Nanobody design against the H/ACA RNA-protein complex protein Gar1

A phenylalanine on a surface strand was the most distinctive residue of this site on Gar1 from Thermoprotei. Around it lay a tyrosine, several isoleucines, a glycine-proline loop and a scattering of charged side chains. All structures described here were computed, as was every effect on binding, and nothing was measured.

The target sequence was: MRRLGKVIRAKGRKIIVKATFAPRINQIVYGYDLNPIGRIADVFGPVNSPYVSVLLNVNVNGTKYLGRYLFIKPGFRHRR

The starting binder, a 116-residue nanobody, was: QVQLVESGGGLVQPGGRLRLSCAASGFTFSIRPIQWYRQSPGTERELVAAIMIADGFTDYGDSVKGRFTISRDNAKTTVYLEMNSLKPEDTATYYCSASASYKDYWGRGTQVTVSS

Numbering runs sequentially along each chain and follows no antibody scheme. In the starting model, binder P33 and M52 rested against that phenylalanine, target F44, while binder L47, A50 and D59 gathered around target Y51. Binder F57 reached both rings, and binder D55 formed a salt bridge with target R9. Each variant was built from the best design so far, called the parent sequence, and compared with it. All swaps were in the binder.

1. When D55E/G56R/S99N went into the binder, predicted affinity for the target fell. In CDR2, D55 had supplemented its salt bridge with backbone hydrogen bonding to target R9 and K11, while G56 only grazed R9. S99 in CDR3 had brushed target F44. The variant could not be placed reliably on the target, so its contacts were unknown. All three swaps added bulk, which made crowding plausible, but none could be singled out.

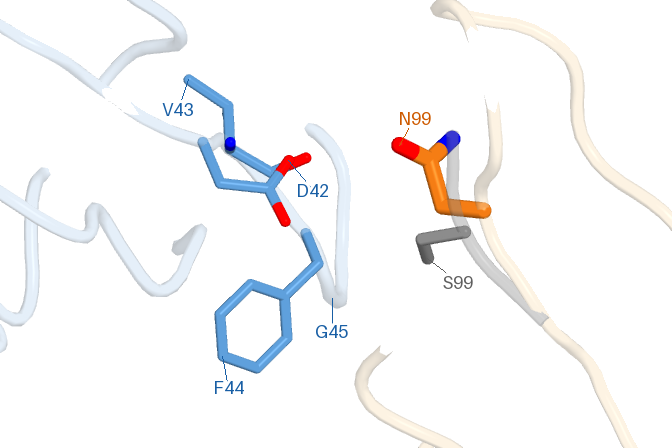
S99N is shown near target D42, V43, F44 and G45, with the variant laid onto the parent's pose, the old side chain gray, the new one orange and target residues blue. In every panel, a dashed line is a polar contact in that particular model; the text counts only contacts that most of the models share.

2. Under P33I/F57H, modelled affinity went down. P33 in CDR1 had touched target F44, and F57 in CDR2 had spread across target I8, R9, I16, F44 and Y51. No dependable binding arrangement emerged for the variant. Histidine is smaller and more polar than phenylalanine and may have suited this largely hydrophobic patch poorly, although the isoleucine could also have been responsible.

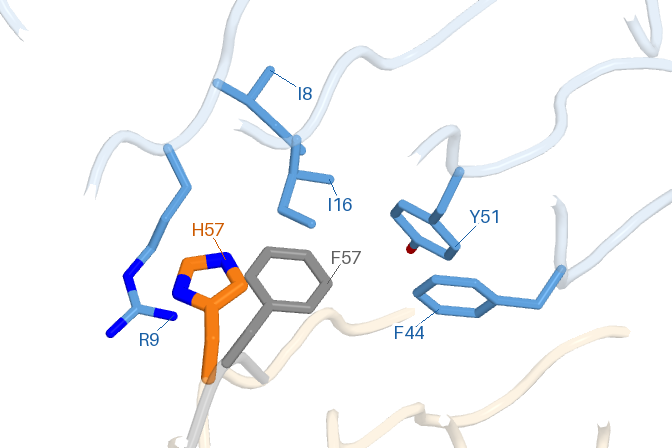
F57H is shown among target I8, R9, I16, F44 and Y51, with the variant laid onto the parent's pose.

3. D55G/F57L appeared detrimental to predicted binding. Glycine removed the carboxylate that had paired with target R9, while leucine kept binder position 57 hydrophobic but gave up the flat ring that had spanned target I8, I16 and their neighbours. The variant's placement was uncertain, and either CDR2 loss could have accounted for that.

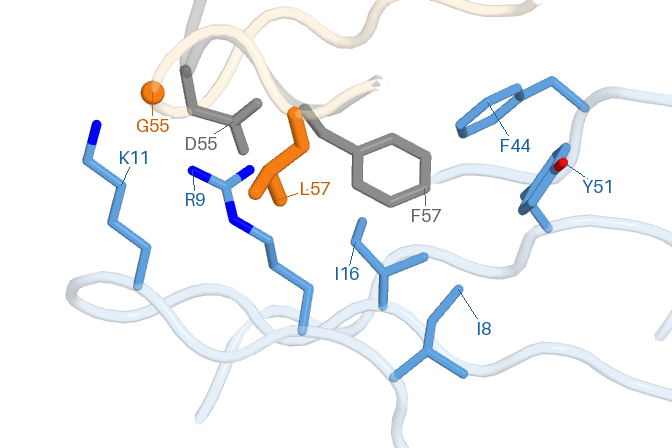
F57L and D55G are overlaid on the parent's pose beside target I8, R9, K11, I16, F44 and Y51.

4. With Q35W/F57L/S99Q in the binder, computed affinity dropped. Q35 in CDR1 had hydrogen-bonded to the backbone of target G45, a role that a bulky tryptophan would probably struggle to fill. The binder also lost the F57 ring again and gained a longer side chain at position 99, beside target F44. The modelling gave no trustworthy complex from which to separate these effects.

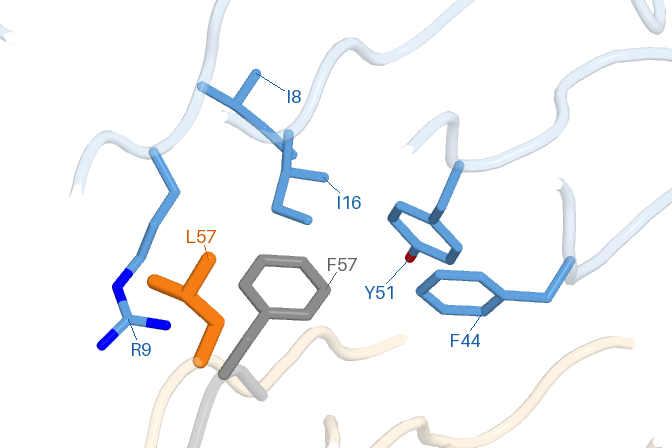
F57L is shown against target I8, R9, I16, F44 and Y51, with the variant superimposed on the parent's pose.

5. Under A50V/M52L/D59M, expected affinity declined. All three residues sat in CDR2, where A50 had lain against target Y51, M52 had met target F44, and D59 had both touched Y51 and hydrogen-bonded to it. Methionine is a poor replacement for a carboxylate as a hydrogen-bond partner, and the branched valine and leucine may have fitted the rings less well. These remained guesses, since the variant found no convincing position on the target.

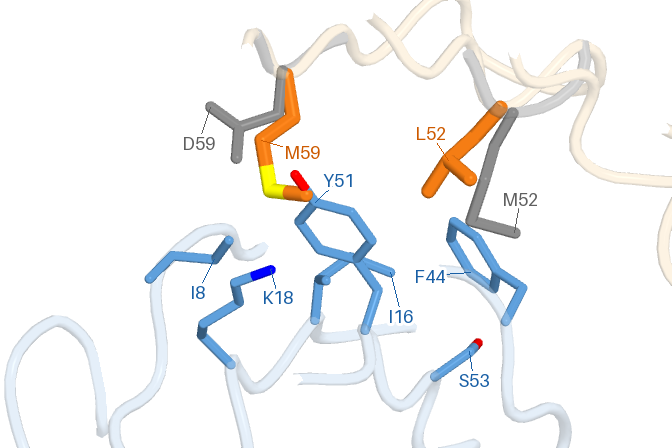
D59M and M52L are laid onto the parent's pose near target I8, I16, K18, F44, Y51 and S53.

6. Q35G/D55Q/S101H looked harmful to binding in the prediction. The swaps removed the side chain that had bonded to the backbone of target G45 and neutralized the charge facing target R9. S101 in CDR3 had made no consistent contact. With no reliable structure for the variant, the loss of those polar links was only a plausible cause. The starting design remained the parent sequence.

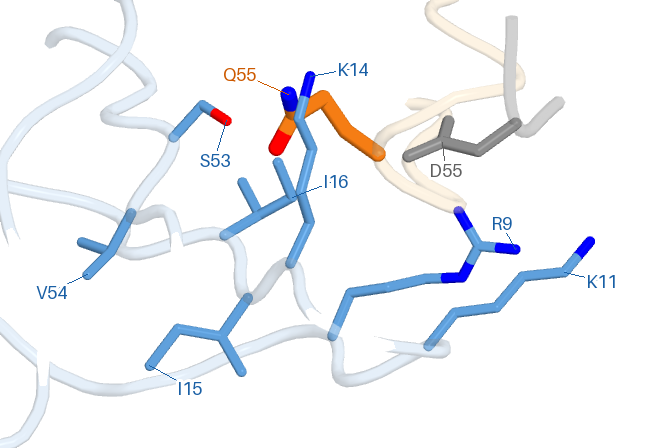
D55Q is overlaid on the parent's pose, with nearby target residues including R9, K11, K14 and I16.

7. When P33A/S99G/D104N went into the binder, predicted affinity rose sharply, and the variant became the parent sequence. A33 reached target Y51 as well as F44, and G99 lightly touched target F44 and G45. In CDR3, N104 hydrogen-bonded to the backbone of G45, whereas D104 had had no regular partner. The whole binder also shifted, bringing its R32 against target F44, its M52 against target Y51 and its D59 into a salt bridge with target K18. In exchange, binder Q35 lost its bond to G45, binder L47 left Y51, and binder D55 lost its backbone hydrogen bond to target R9. Smaller residues at 33 and 99 may have let the loops settle around F44, but no swap was tested alone.

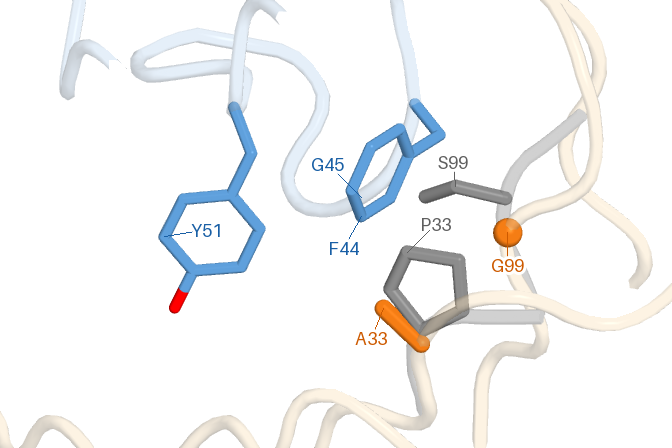
P33A and S99G are shown around target F44, G45 and Y51, with the old binder laid onto the new pose.

8. Under M52L/F57W, modelled affinity went down. Binder M52 had contacted target R9, F44 and Y51; leucine kept F44 and picked up target I16 but lost the other two. In the shifted pose, binder F57 lay against just target I8 and R9, and the larger tryptophan found no further partners. The lost reach at position 52 was a reasonable suspect, though the tryptophan could not be cleared.

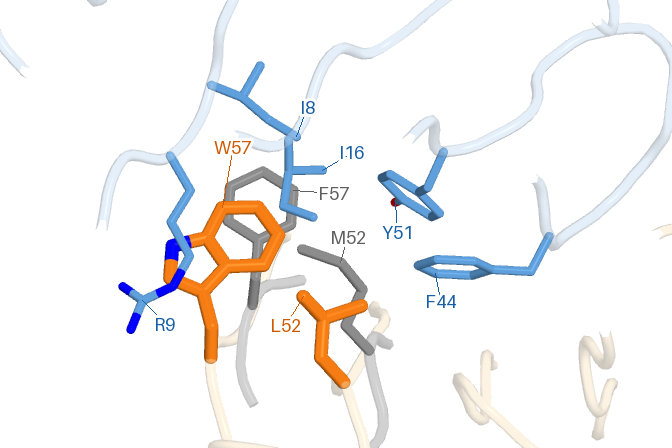
M52L and F57W are shown with target I8, R9, I16, F44 and Y51.

9. A50W/Y102R appeared severely detrimental to predicted binding. In the parent sequence, Y102 in CDR3 hydrogen-bonded to the backbone of target P23 and I25, leaned on target V43 and shared a main-chain hydrogen bond with it. A flexible, charged arginine was unlikely to reproduce that fit. Tryptophan may also have been too large for the place binder A50 occupied against target Y51. The variant had no well-defined pose, leaving the cause undecided.

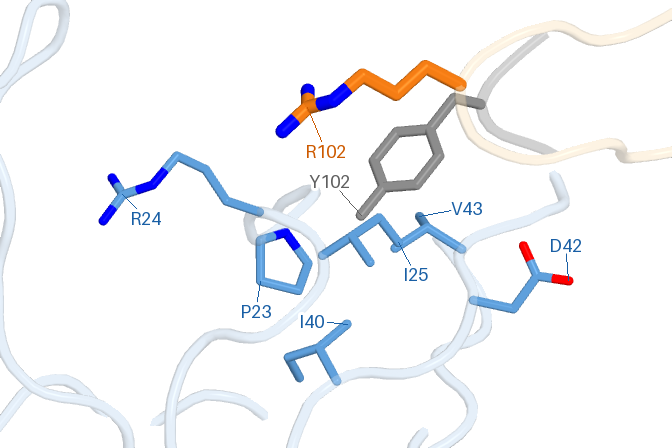
Y102R is shown beside target P23, R24, I25, I40, D42 and V43.

10. With A33V alone in the binder, computed affinity rose, and the swap was carried forward. Valine touched the same target residues as alanine, F44 and Y51, so no new partner explained the gain. Its additional methyl groups probably filled the space between CDR1 and those rings more completely.

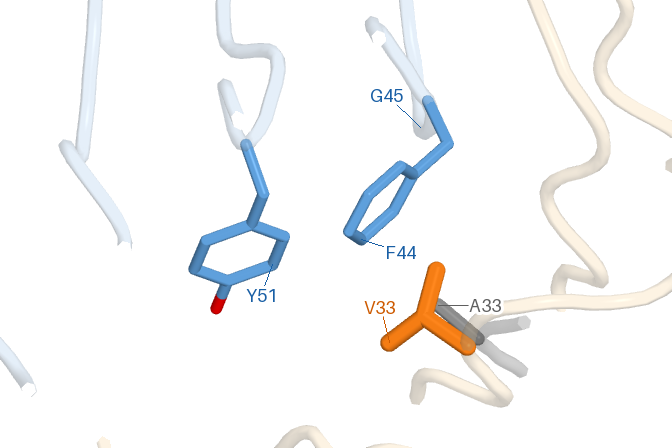
A33V is shown next to target F44, G45 and Y51.

11. Under Y102G, expected affinity went down steeply. Glycine preserved the main-chain hydrogen bond with target V43, but lost the ring's contact with target I25 and V43 and the hydrogen bonds to the backbone of target P23 and I25. This single swap showed that the side chain mattered in the model. Tyrosine presumably suited the spot because its ring covered nonpolar surface while holding a hydroxyl within reach of the loop backbone.

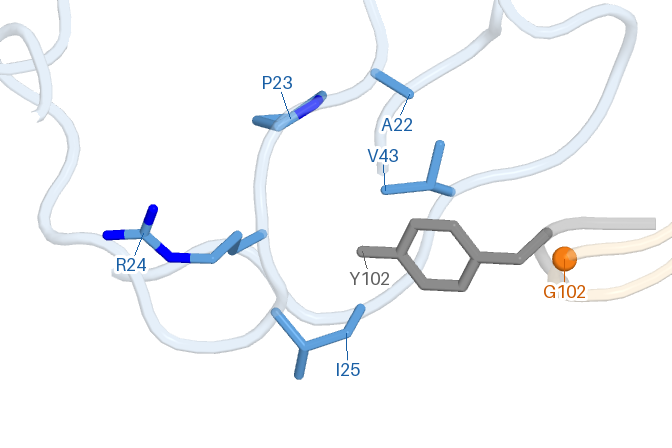
Y102G is shown with target A22, P23, R24, I25 and V43.

12. D55E appeared highly damaging to modelled binding. Aspartate had formed a salt bridge with target R9, whereas glutamate merely lay against it. A new contact between binder M52 and target I16 did not compensate. Because the charge was unchanged, the likely problem was geometry, with one extra methylene carrying the carboxylate out of position.

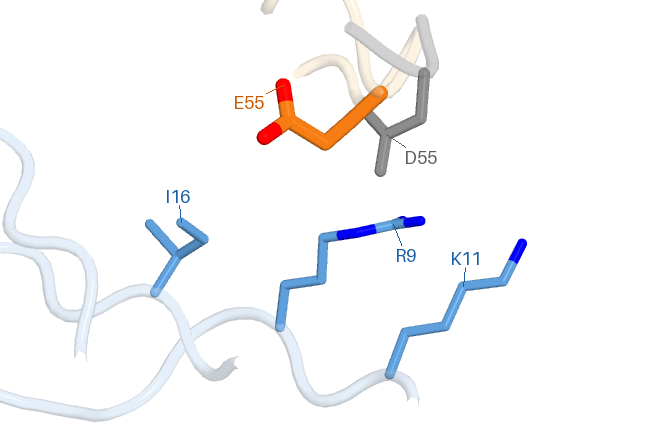
D55E is shown near target R9, K11 and I16.

13. When G99R went into the binder, predicted affinity fell heavily. Glycine had only skimmed target F44 and G45, yet with arginine there the binder could no longer be positioned with any certainty. The light contact probably concealed a tight space with little room for a side chain. That reading agreed with the earlier asparagine and glutamine variants at this position, although both had carried other swaps.

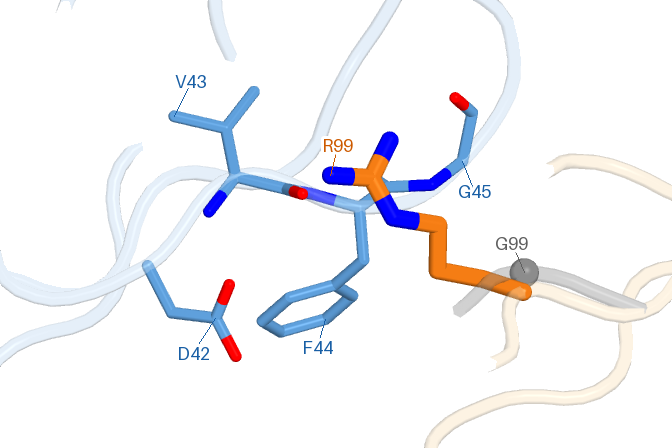
G99R is shown by target D42, V43, F44 and G45, with the variant laid onto the parent's pose.

14. Under M52F/S101T, computed affinity went up, and both swaps entered the parent sequence. Binder F52 retained methionine's contacts with target F44 and Y51 and added target I16. Binder T101 kept the hydrogen bond that serine had by then formed with target D42, and also nestled against that residue. An aromatic ring plausibly suited the hydrophobic strand surface, and threonine added a methyl without sacrificing the hydroxyl. Either or both could have supplied the gain.

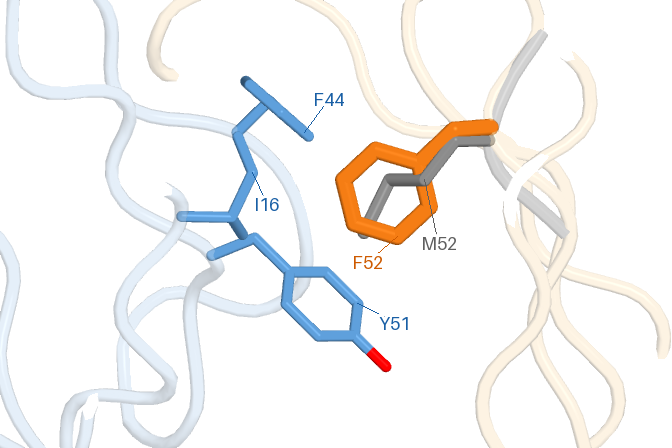
M52F is shown among target I16, F44 and Y51.

15. V33I/F52R/Y102H looked strongly detrimental to predicted binding. Binder I33 added target G45 to valine's contacts. Binder R52 kept target F44 and formed a salt bridge with target D42, but abandoned target I16 and Y51. Binder H102 held none of tyrosine's contacts steadily. The pose moved as well: binder R32 left F44 for a hydrogen bond to the backbone of target V43, and framework Y37 lost target P46 and S49, while binder Q35 and F57 gained target P46 and I16, respectively. The new contacts apparently could not replace what the aromatic residues had provided, though the three swaps were not separable.

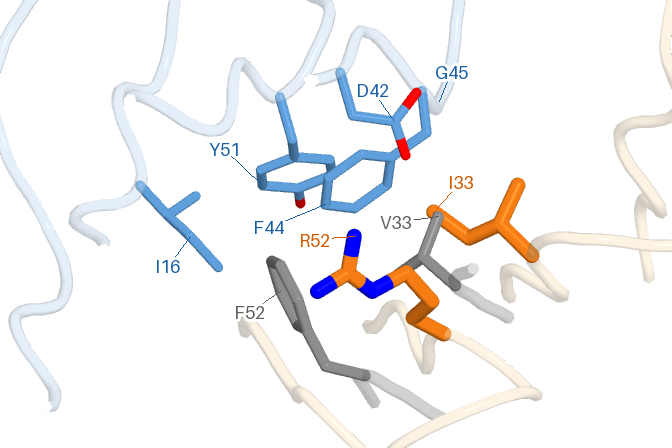
F52R and V33I are shown with target I16, D42, F44, G45 and Y51.

16. With I34M/A100L in the binder, modelled affinity held about level, and the swaps were not adopted. Position 34 in CDR1 made no lasting target contact with either side chain. At position 100 in CDR3, leucine grazed target V43, F44 and G45 just as alanine had. The added bulk probably pointed away from the interface.

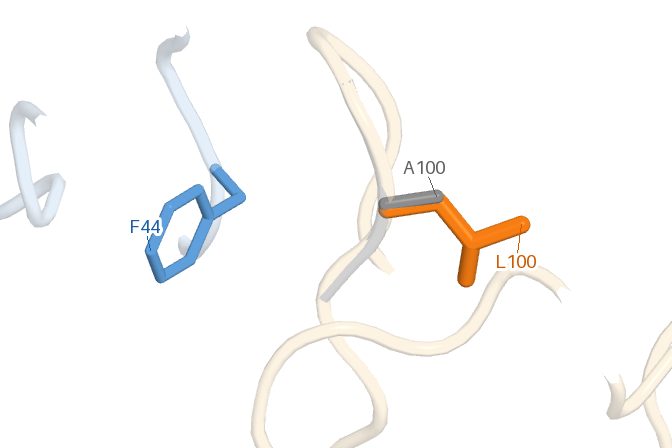
A100L is shown beside target F44.

The best design overall was variant 14, which carried P33V/M52F/S99G/S101T/D104N relative to the start and was predicted to bind far better. Its interface was modelled with confidence.

Its sequence was: QVQLVESGGGLVQPGGRLRLSCAASGFTFSIRVIQWYRQSPGTERELVAAIFIADGFTDYGDSVKGRFTISRDNAKTTVYLEMNSLKPEDTATYYCSAGATYKNYWGRGTQVTVSS

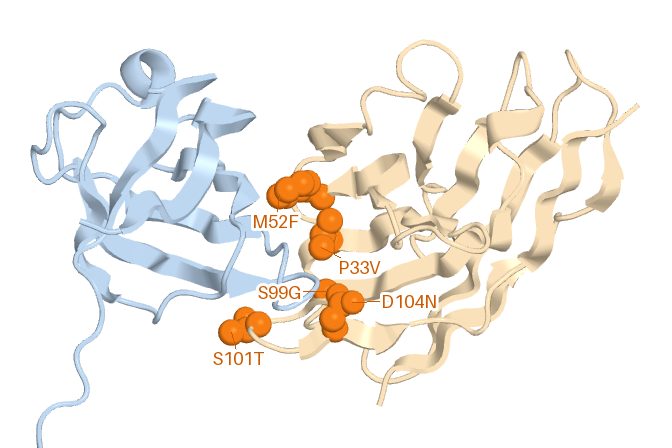
The whole final complex is shown with the target pale blue, the binder pale orange and the side chains that differ from the start as orange spheres.

The predictions favored a closely fitted hydrophobic cover over target F44 and Y51. Valine served better than alanine at binder position 33, alongside a small A50 and an aromatic F52 that extended to target I16. Binder F57 covered target I8 and R9, and no variant replacing it fared well, though each carried other swaps. The clearest single-residue evidence supported a tyrosine at 102, engaging target P23, I25 and V43, and a short acidic side chain at 55, paired with target R9.

The favored design also had glycine at 99 and a hydroxyl-bearing residue at 101 facing target D42. Binder R32 formed a salt bridge with D42, and binder D59 linked target K18 and Y51. Binder Y37, N104 and W106 surrounded target P46, with N104 by then resting against the loop without its earlier hydrogen bond. The individual worth of these supporting contacts was not isolated.

The predictions argued most directly against removing the side chain at 102, lengthening the acid at 55 or placing a large residue such as arginine at 99. Less directly, they discouraged enlarging position 50 or trading hydrophobic contact at 52 for a charge.